# Designing a minibinder for glycine cleavage system H protein

Our target is the glycine cleavage system H protein of Anaeromyxobacter dehalogenans.

Target sequence: MEIPEDLRYTREHEWARRKGSAIVVGITDFAQQQLGDVVYVELPDVGDPVKKGESFGVVESTKAVSELFAPISGKVIEVNDPLSDAPETINEDPYEEGWMITIEPSDPKDLEALMDAAAYKAFVEEQE

Starting binder: GELERLVRRIKADFEREFGPEFERIKSDPSVTGEEKRRFYKRMYRALSGRYPHEVFVEFMLWLRAQ

Predicted starting complex, target first:
């Protein structure tokens, strides 16, 4: 199970990566393993507002349909459009090519409230 | 069986409702990634609720192979 040290994590298994003043978002290796093969992902449009803890999209796999939850509030400034044709990229490369949206945060300090890698690892181990 | 029958039915619904647009999406190099994403969203919202989850999954696996 891969949990990069430089990311922040939610209890809903999203990851957040700082990229300059922006935040890139995806789902963790643990999440994609639990979902199984992803067949569809629905992402917001550039310009859409997102609110921490509220759904920004949907992922559907062979096993389940799950909502995607925003790790922080802000505005969507980038969407990984190629996932529409190749949603399995989320399974194959969840932390790089499988990124989903980029957020311009309303408050950059919100990232500090998320779990670091050690906290997320402990959280996942409690779920098992 | 029932799964196979419903999979044939969702494919027919897709062809009727989205077939011409899907052909453009696949063949026209001027189609942007955003246009493709919006197409799949419209298709999903029209079809996913009409059929059981496993039928929709089989349909999507077929569609991705096209």
């Amino acid at each position: 199970m891969e949990i990069p040290e430089d990311l922040r994590y939610t209890r809903e298994h999203e990851w957040a990566r700082r990229k300059g003043s922006a935040i890139v978002v995806g789902i963790t290796d643990f999440a994609q393993q639990q979902l199984g093969d992803v067949v569809y992902v629905e992402l917001p449009d550039v310009g859409d507002p997102v609110k921490k803890g509220e759904s920004f999209g949907v992922v559907e796999s062979t096993k389940a349909v799950s909502e995607l939850f925003a790790p922080i509030s802000g505005k969507v400034i980038e969407v990984n459009d190629p996932l529409s044709d190749a949603p399995e990229t989320i399974n194959e490369d969840p932390y790089e090519e499988g990124w989903m949206i980029t957020i311009e945060p309303s408050d950059p300090k919100d990232l500090e409230a998320l779990m670091d890698a050690a906290a997320y690892k402990a959280f996942v181990e409690e779920q098992e | 069986g029932e799964l196979e029958r419903l999979v044939r039915r969702i494919k027919a619904d897709f062809e009727r409702e989205f077939g011409p647009e899907f052909e453009r999406i696949k063949s026209d190099p001027s189609v942007t990634g955003e246009e493709k994403r919006r197409f799949y969203k419209r298709m999903y919202r029209a079809l996913s609720g009409r059929y059981p989850h496993e039928v929709f999954v089989e349909f999507m696996l077929w569609l991705r192979a096209q």

Every structure and outcome here is a computed prediction, plausible but untested by experiment.

## The contacts around target E60 and S84

We begin with four substitutions in the binder: E to N at position 34, K to W at 41, H to S at 53, and R to Y at 64. Predicted affinity falls sharply. In the starting binder, H53 hydrogen bonds to target E60 and the backbone of S61, while R64 bonds to the target backbone at V39 and S84. Losing those bonds may matter, but this variant cannot be placed reliably on the target, so we have no new contacts to inspect. The starting binder remains our working design.

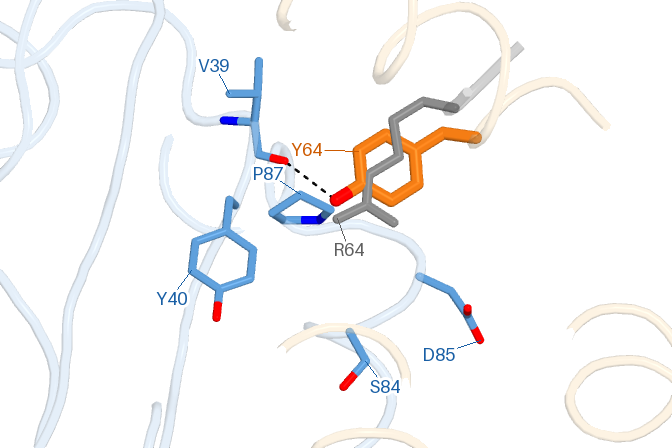
R to Y at position 64 near target V39, S84 and P87, with the old side chain gray, the new one orange and target residues blue. Throughout, dashed lines are the polar contacts of just the one model drawn; only those that persist from model to model count as bonds in the text.

Next come G to I at position 33, H to Q at 53, and F to H at 56. Together they are predicted to impair binding severely. Binder I33 rests against target D81 and P82, and H56 hydrogen bonds to target E60. But Q53 only grazes the region that histidine held, and binder R38 loses its salt bridge to target D45. The new contacts apparently cannot cover those losses.

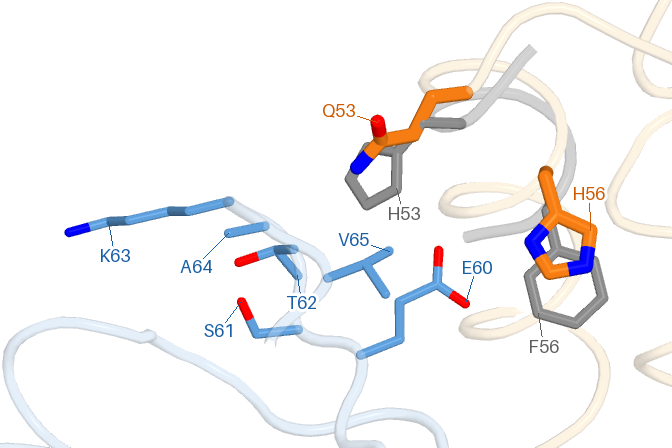
H to Q at position 53 and F to H at 56, beside target E60 through V65.

Now take G to Y at position 33, R to K at 37, and Y to Q at 40. Predicted affinity falls. Binder K37 keeps the salt bridges to target D45 and D81, but lacks arginine's hydrogen bond to the P44 backbone and its packing against V79. Binder Q40 trades a bond to target D85 for one to the S84 backbone. Arginine's broad, branched tip may offer more here than charge alone, though we cannot separate the substitutions.

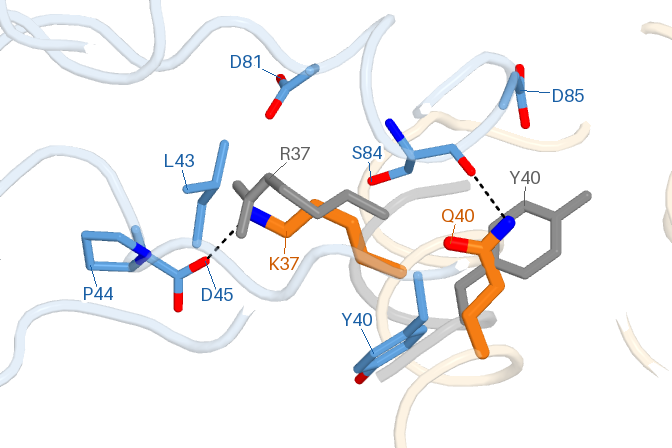
R to K at position 37 and Y to Q at 40, with target P44, D45, D81, S84 and D85.

Still on the starting binder, we have G to N at position 33, R to N at 38, K to N at 41, and H to S at 53. The result is a large fall in predicted affinity. The old side chains supplied a salt bridge to target D45, packing against E42 and hydrogen bonds around E60. No dependable bound arrangement emerges, but removing positive charges opposite an acidic surface plausibly adds to the cost of losing histidine.

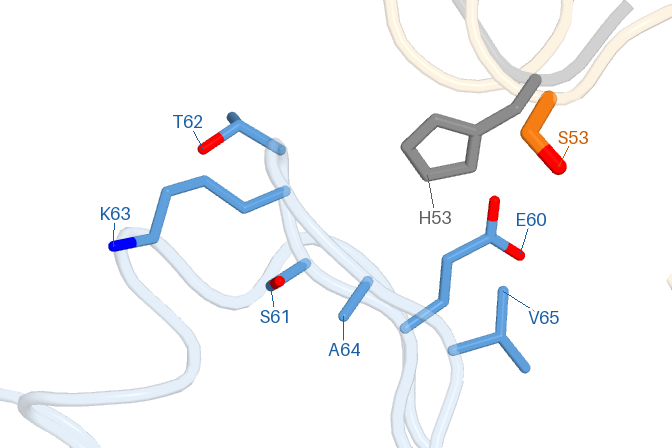
H to S at position 53, beside target E60 through V65.

## The helix facing target D45, D81 and D85

Consider E to K at position 34, Y to K at 40, and R to N at 64. Predicted affinity rises, and this becomes the working design. Binder K34 keeps a backbone hydrogen bond with target D81 while removing a negative charge near D45. Binder K40 forms a salt bridge with target D85 and bonds to the S84 backbone. The shorter N64 still reaches target V39 and P87. Better charge matching is a reasonable explanation for the combined gain.

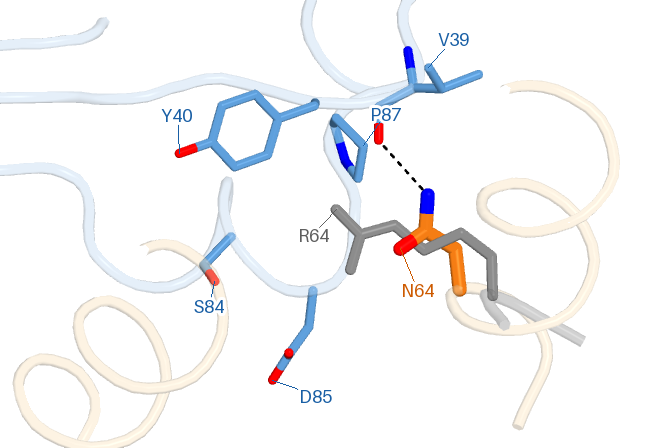
R to N at position 64, with target V39, S84 and P87.

From there we try S to D at position 30, G to E at 33, K to E at 34, and K to F at 40. This set is predicted to impair binding greatly. Binder E33 brings negative charge close to target D85, and E34 hardly reaches target D81. F40 lies against target S84 but cannot make lysine's polar bonds. We seem to be seeing the same charge argument in reverse.

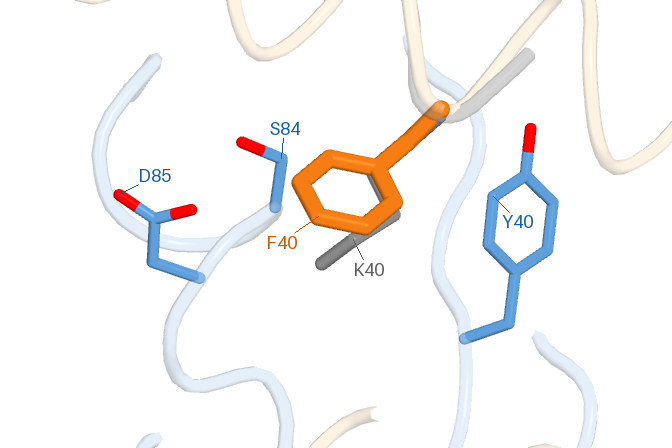
K to F at position 40, with target Y40, S84 and D85.

Another variant combines K to F at position 40, R to K at 45, F to R at 56, and N to R at 64. Here predicted affinity falls. Binder R56 gains a salt bridge to target E60, and R64 recovers its bond to the target's S84 backbone. Meanwhile, salt bridges to target D85 and E42 disappear, as does the hydrogen bond from binder H53 to target E60. A new charge pair, it appears, need not compensate for established ones.

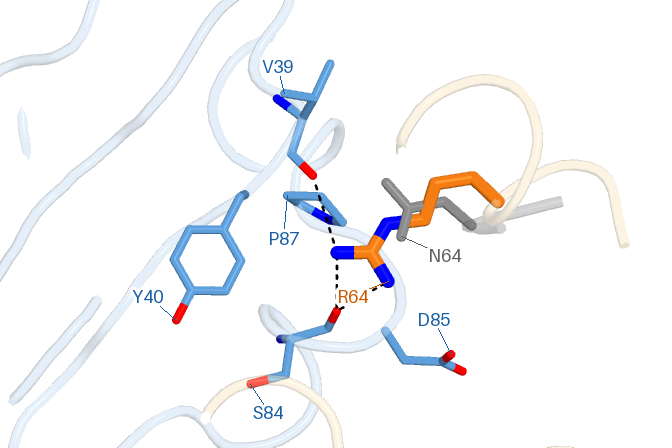
N to R at position 64, with target V39, S84 and P87.

What about R to G at position 38, K to V at 40, and Y to I at 44? Predicted affinity falls steeply. The old residues paired with target D45 and D85, while binder Y44 packed against target Y40 and hydrogen bonded to E60. The new placement is too uncertain to interpret. Still, none of the replacements has a polar side chain, and glycine tends to destabilize helices, so both contacts and shape could suffer.

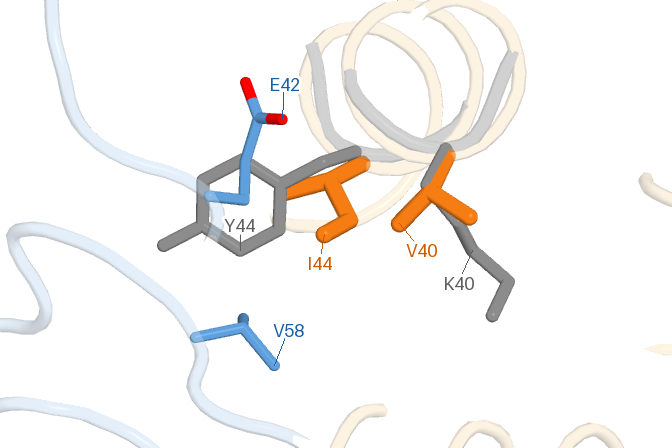
Y to I at position 44 and K to V at 40, with the old binder overlaid on the new pose near target E42 and V58.

Now we have K to R at position 34, K to E at 36, R to H at 38, and R to N at 45. Predicted affinity is essentially unchanged, so we keep the working design. Binder R34 takes over the salt bridge to target D45, and H38 hydrogen bonds to that same residue. As position 45 lets go of target E42, binder K41 pairs with it. These exchanges may offset placing binder E36 near the like charge of target D85.

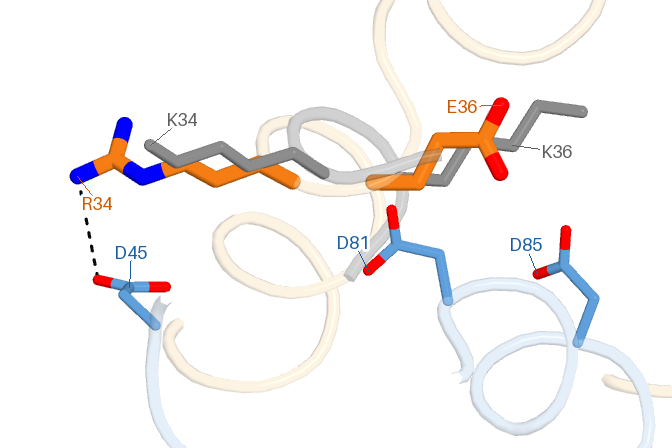
K to R at position 34 and K to E at 36, with target D45, D81 and D85.

Take R to H at position 38, K to F at 40, and M to A at 43. The combination is predicted to impair binding. Salt bridges give way to a hydrogen bond at target D45 and to simple packing at D85, and binder H53 loses its bond to the target's S61 backbone. Position 43 makes no lasting contact either way. Every variant carrying F40 has fared worse, which suggests a preference for lysine without isolating it.

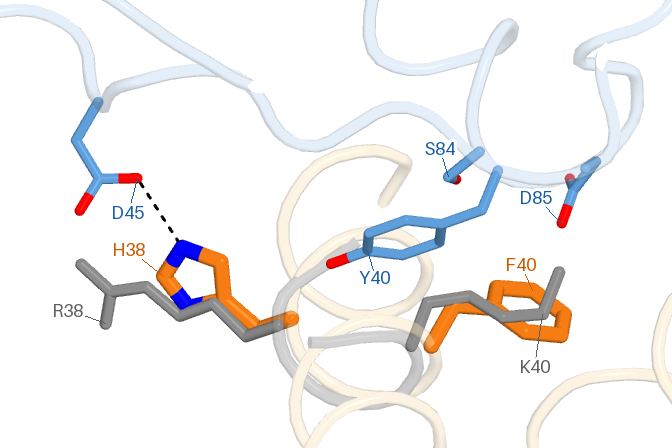
K to F at position 40 and R to H at 38, with target Y40, D45, S84 and D85.

Then come I to A at position 10, R to H at 38, M to L at 43, and R to E at 45. Predicted affinity rises slightly, and all four enter the working design. Binder H38 again hydrogen bonds to target D45, while A10 and L43 make no consistent target contact. E45 replaces a salt bridge with a like charge near target E42, and binder K36 loses its bridge to target D85. In return, binder K41 pairs with target E42, and binder K40 and Y44 add packing against target Y40 and E60, respectively. These mixed changes do not clearly explain the small gain.

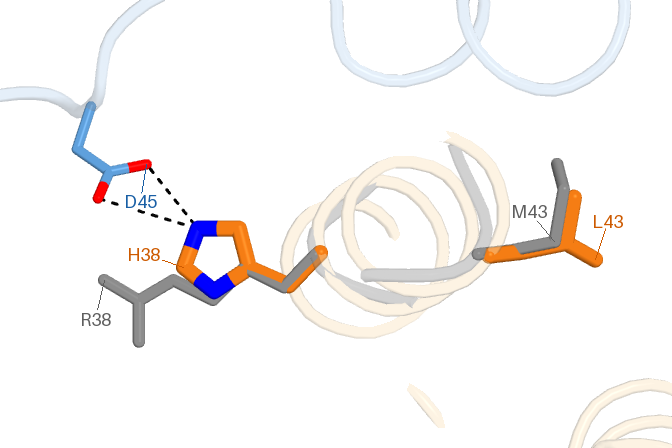
R to H at position 38 and M to L at 43, with target D45.

## The helix facing target V39 and E60

We turn to P to A at position 20, S to T at 27, Y to F at 51, and L to K at 61. Predicted affinity holds about level, and the working design stays. Only position 61 steadily touches the target. Its lysine preserves leucine's packing against target V39 and adds a salt bridge to D37. Such a bridge may be worth little when water competes for both charges.

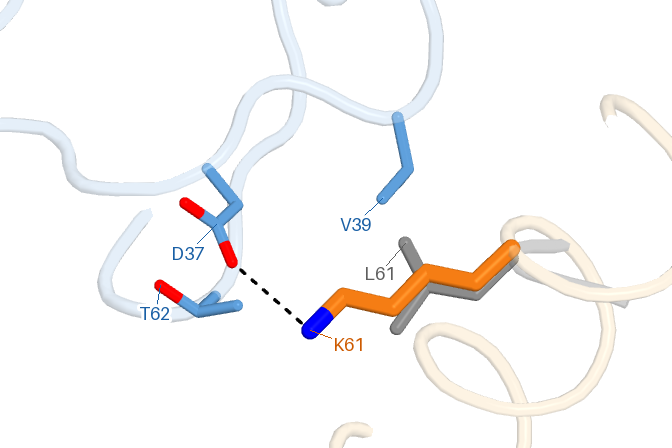
L to K at position 61, with target D37, V39 and T62.

Next are E to R at position 23, I to V at 25, F to M at 56, and L to K at 61. These are predicted to improve binding, and we carry them forward. Binder K61 lies against target V39, this time without the salt bridge. M56 only brushes target E60, while binder H53 gains packing against target E60 and A64 and loses it at T62. Perhaps flexible methionine lets histidine settle differently. R23 and V25 make no regular contact, though the added positive charge could suit this acidic target.

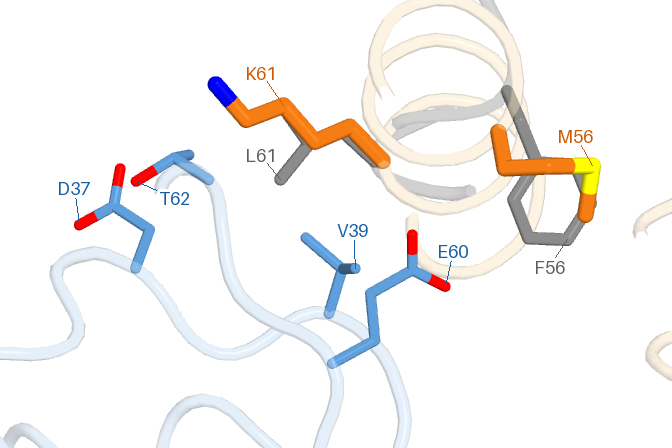
L to K at position 61 and F to M at 56, with target D37, V39, E60 and T62.

Now consider K to R at position 36, E to K at 45, H to M at 53, and K to N at 61. Predicted affinity falls. Binder R36 and K45 form salt bridges with target D85 and E42, respectively. However, M53 rests against target K63 without histidine's hydrogen bonds, and N61 scarcely reaches target V39. Favorable charges seem unable to replace those close fits.

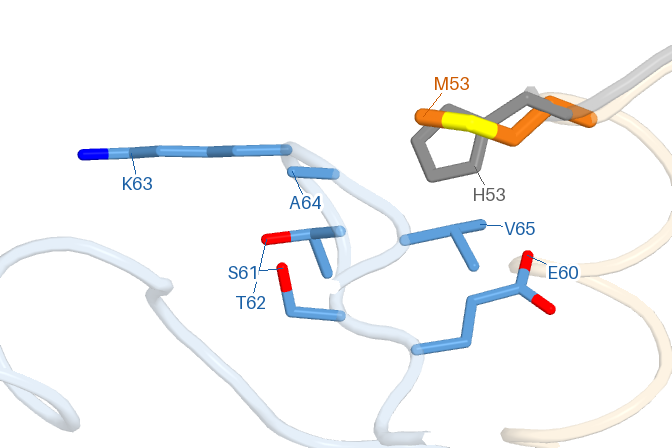
H to M at position 53, beside target E60 through V65.

## The whole interface

Our best design is the working design that acquires R23, V25, M56 and K61, on top of A10, K34, H38, K40, L43, E45 and N64. Its predicted affinity is far above the starting binder's, and its interface is modelled with confidence.

Final binder: GELERLVRRAKADFEREFGPEFRRVKSDPSVTGKEKRHFKKRLYEALSGRYPHEVMVEFMKWLNAQ

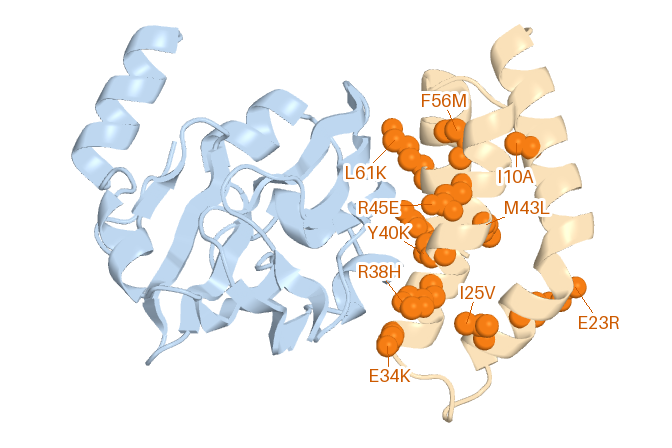
The final complex, with the target pale blue, the binder pale orange and side chains that differ from the start as orange spheres.

So what does this target want? The substitutions come in groups, so individual preferences remain inferences. On the binder's second helix, the predictions favor long, positive side chains: R37 for target D45 and D81, K40 for target D85, and K41 for target E42. They also favor lysine over glutamate at position 34, a hydrogen bond donor at 38, and a tyrosine at 44 that reaches target Y40 and E60. Position 45 is more forgiving.

On the third helix, they favor H53, which both packs and hydrogen bonds around target E60. Binder V57, M60 and the hydrocarbon stem of K61 supply nonpolar surface for target V39, while N64 bonds to its backbone.

The predictions argue against clustering acidic residues around binder positions 30 to 34, putting phenylalanine at 40, or stripping polar side chains from the second helix. Above all, they favor keeping H53, since every variant that replaces it loses predicted affinity.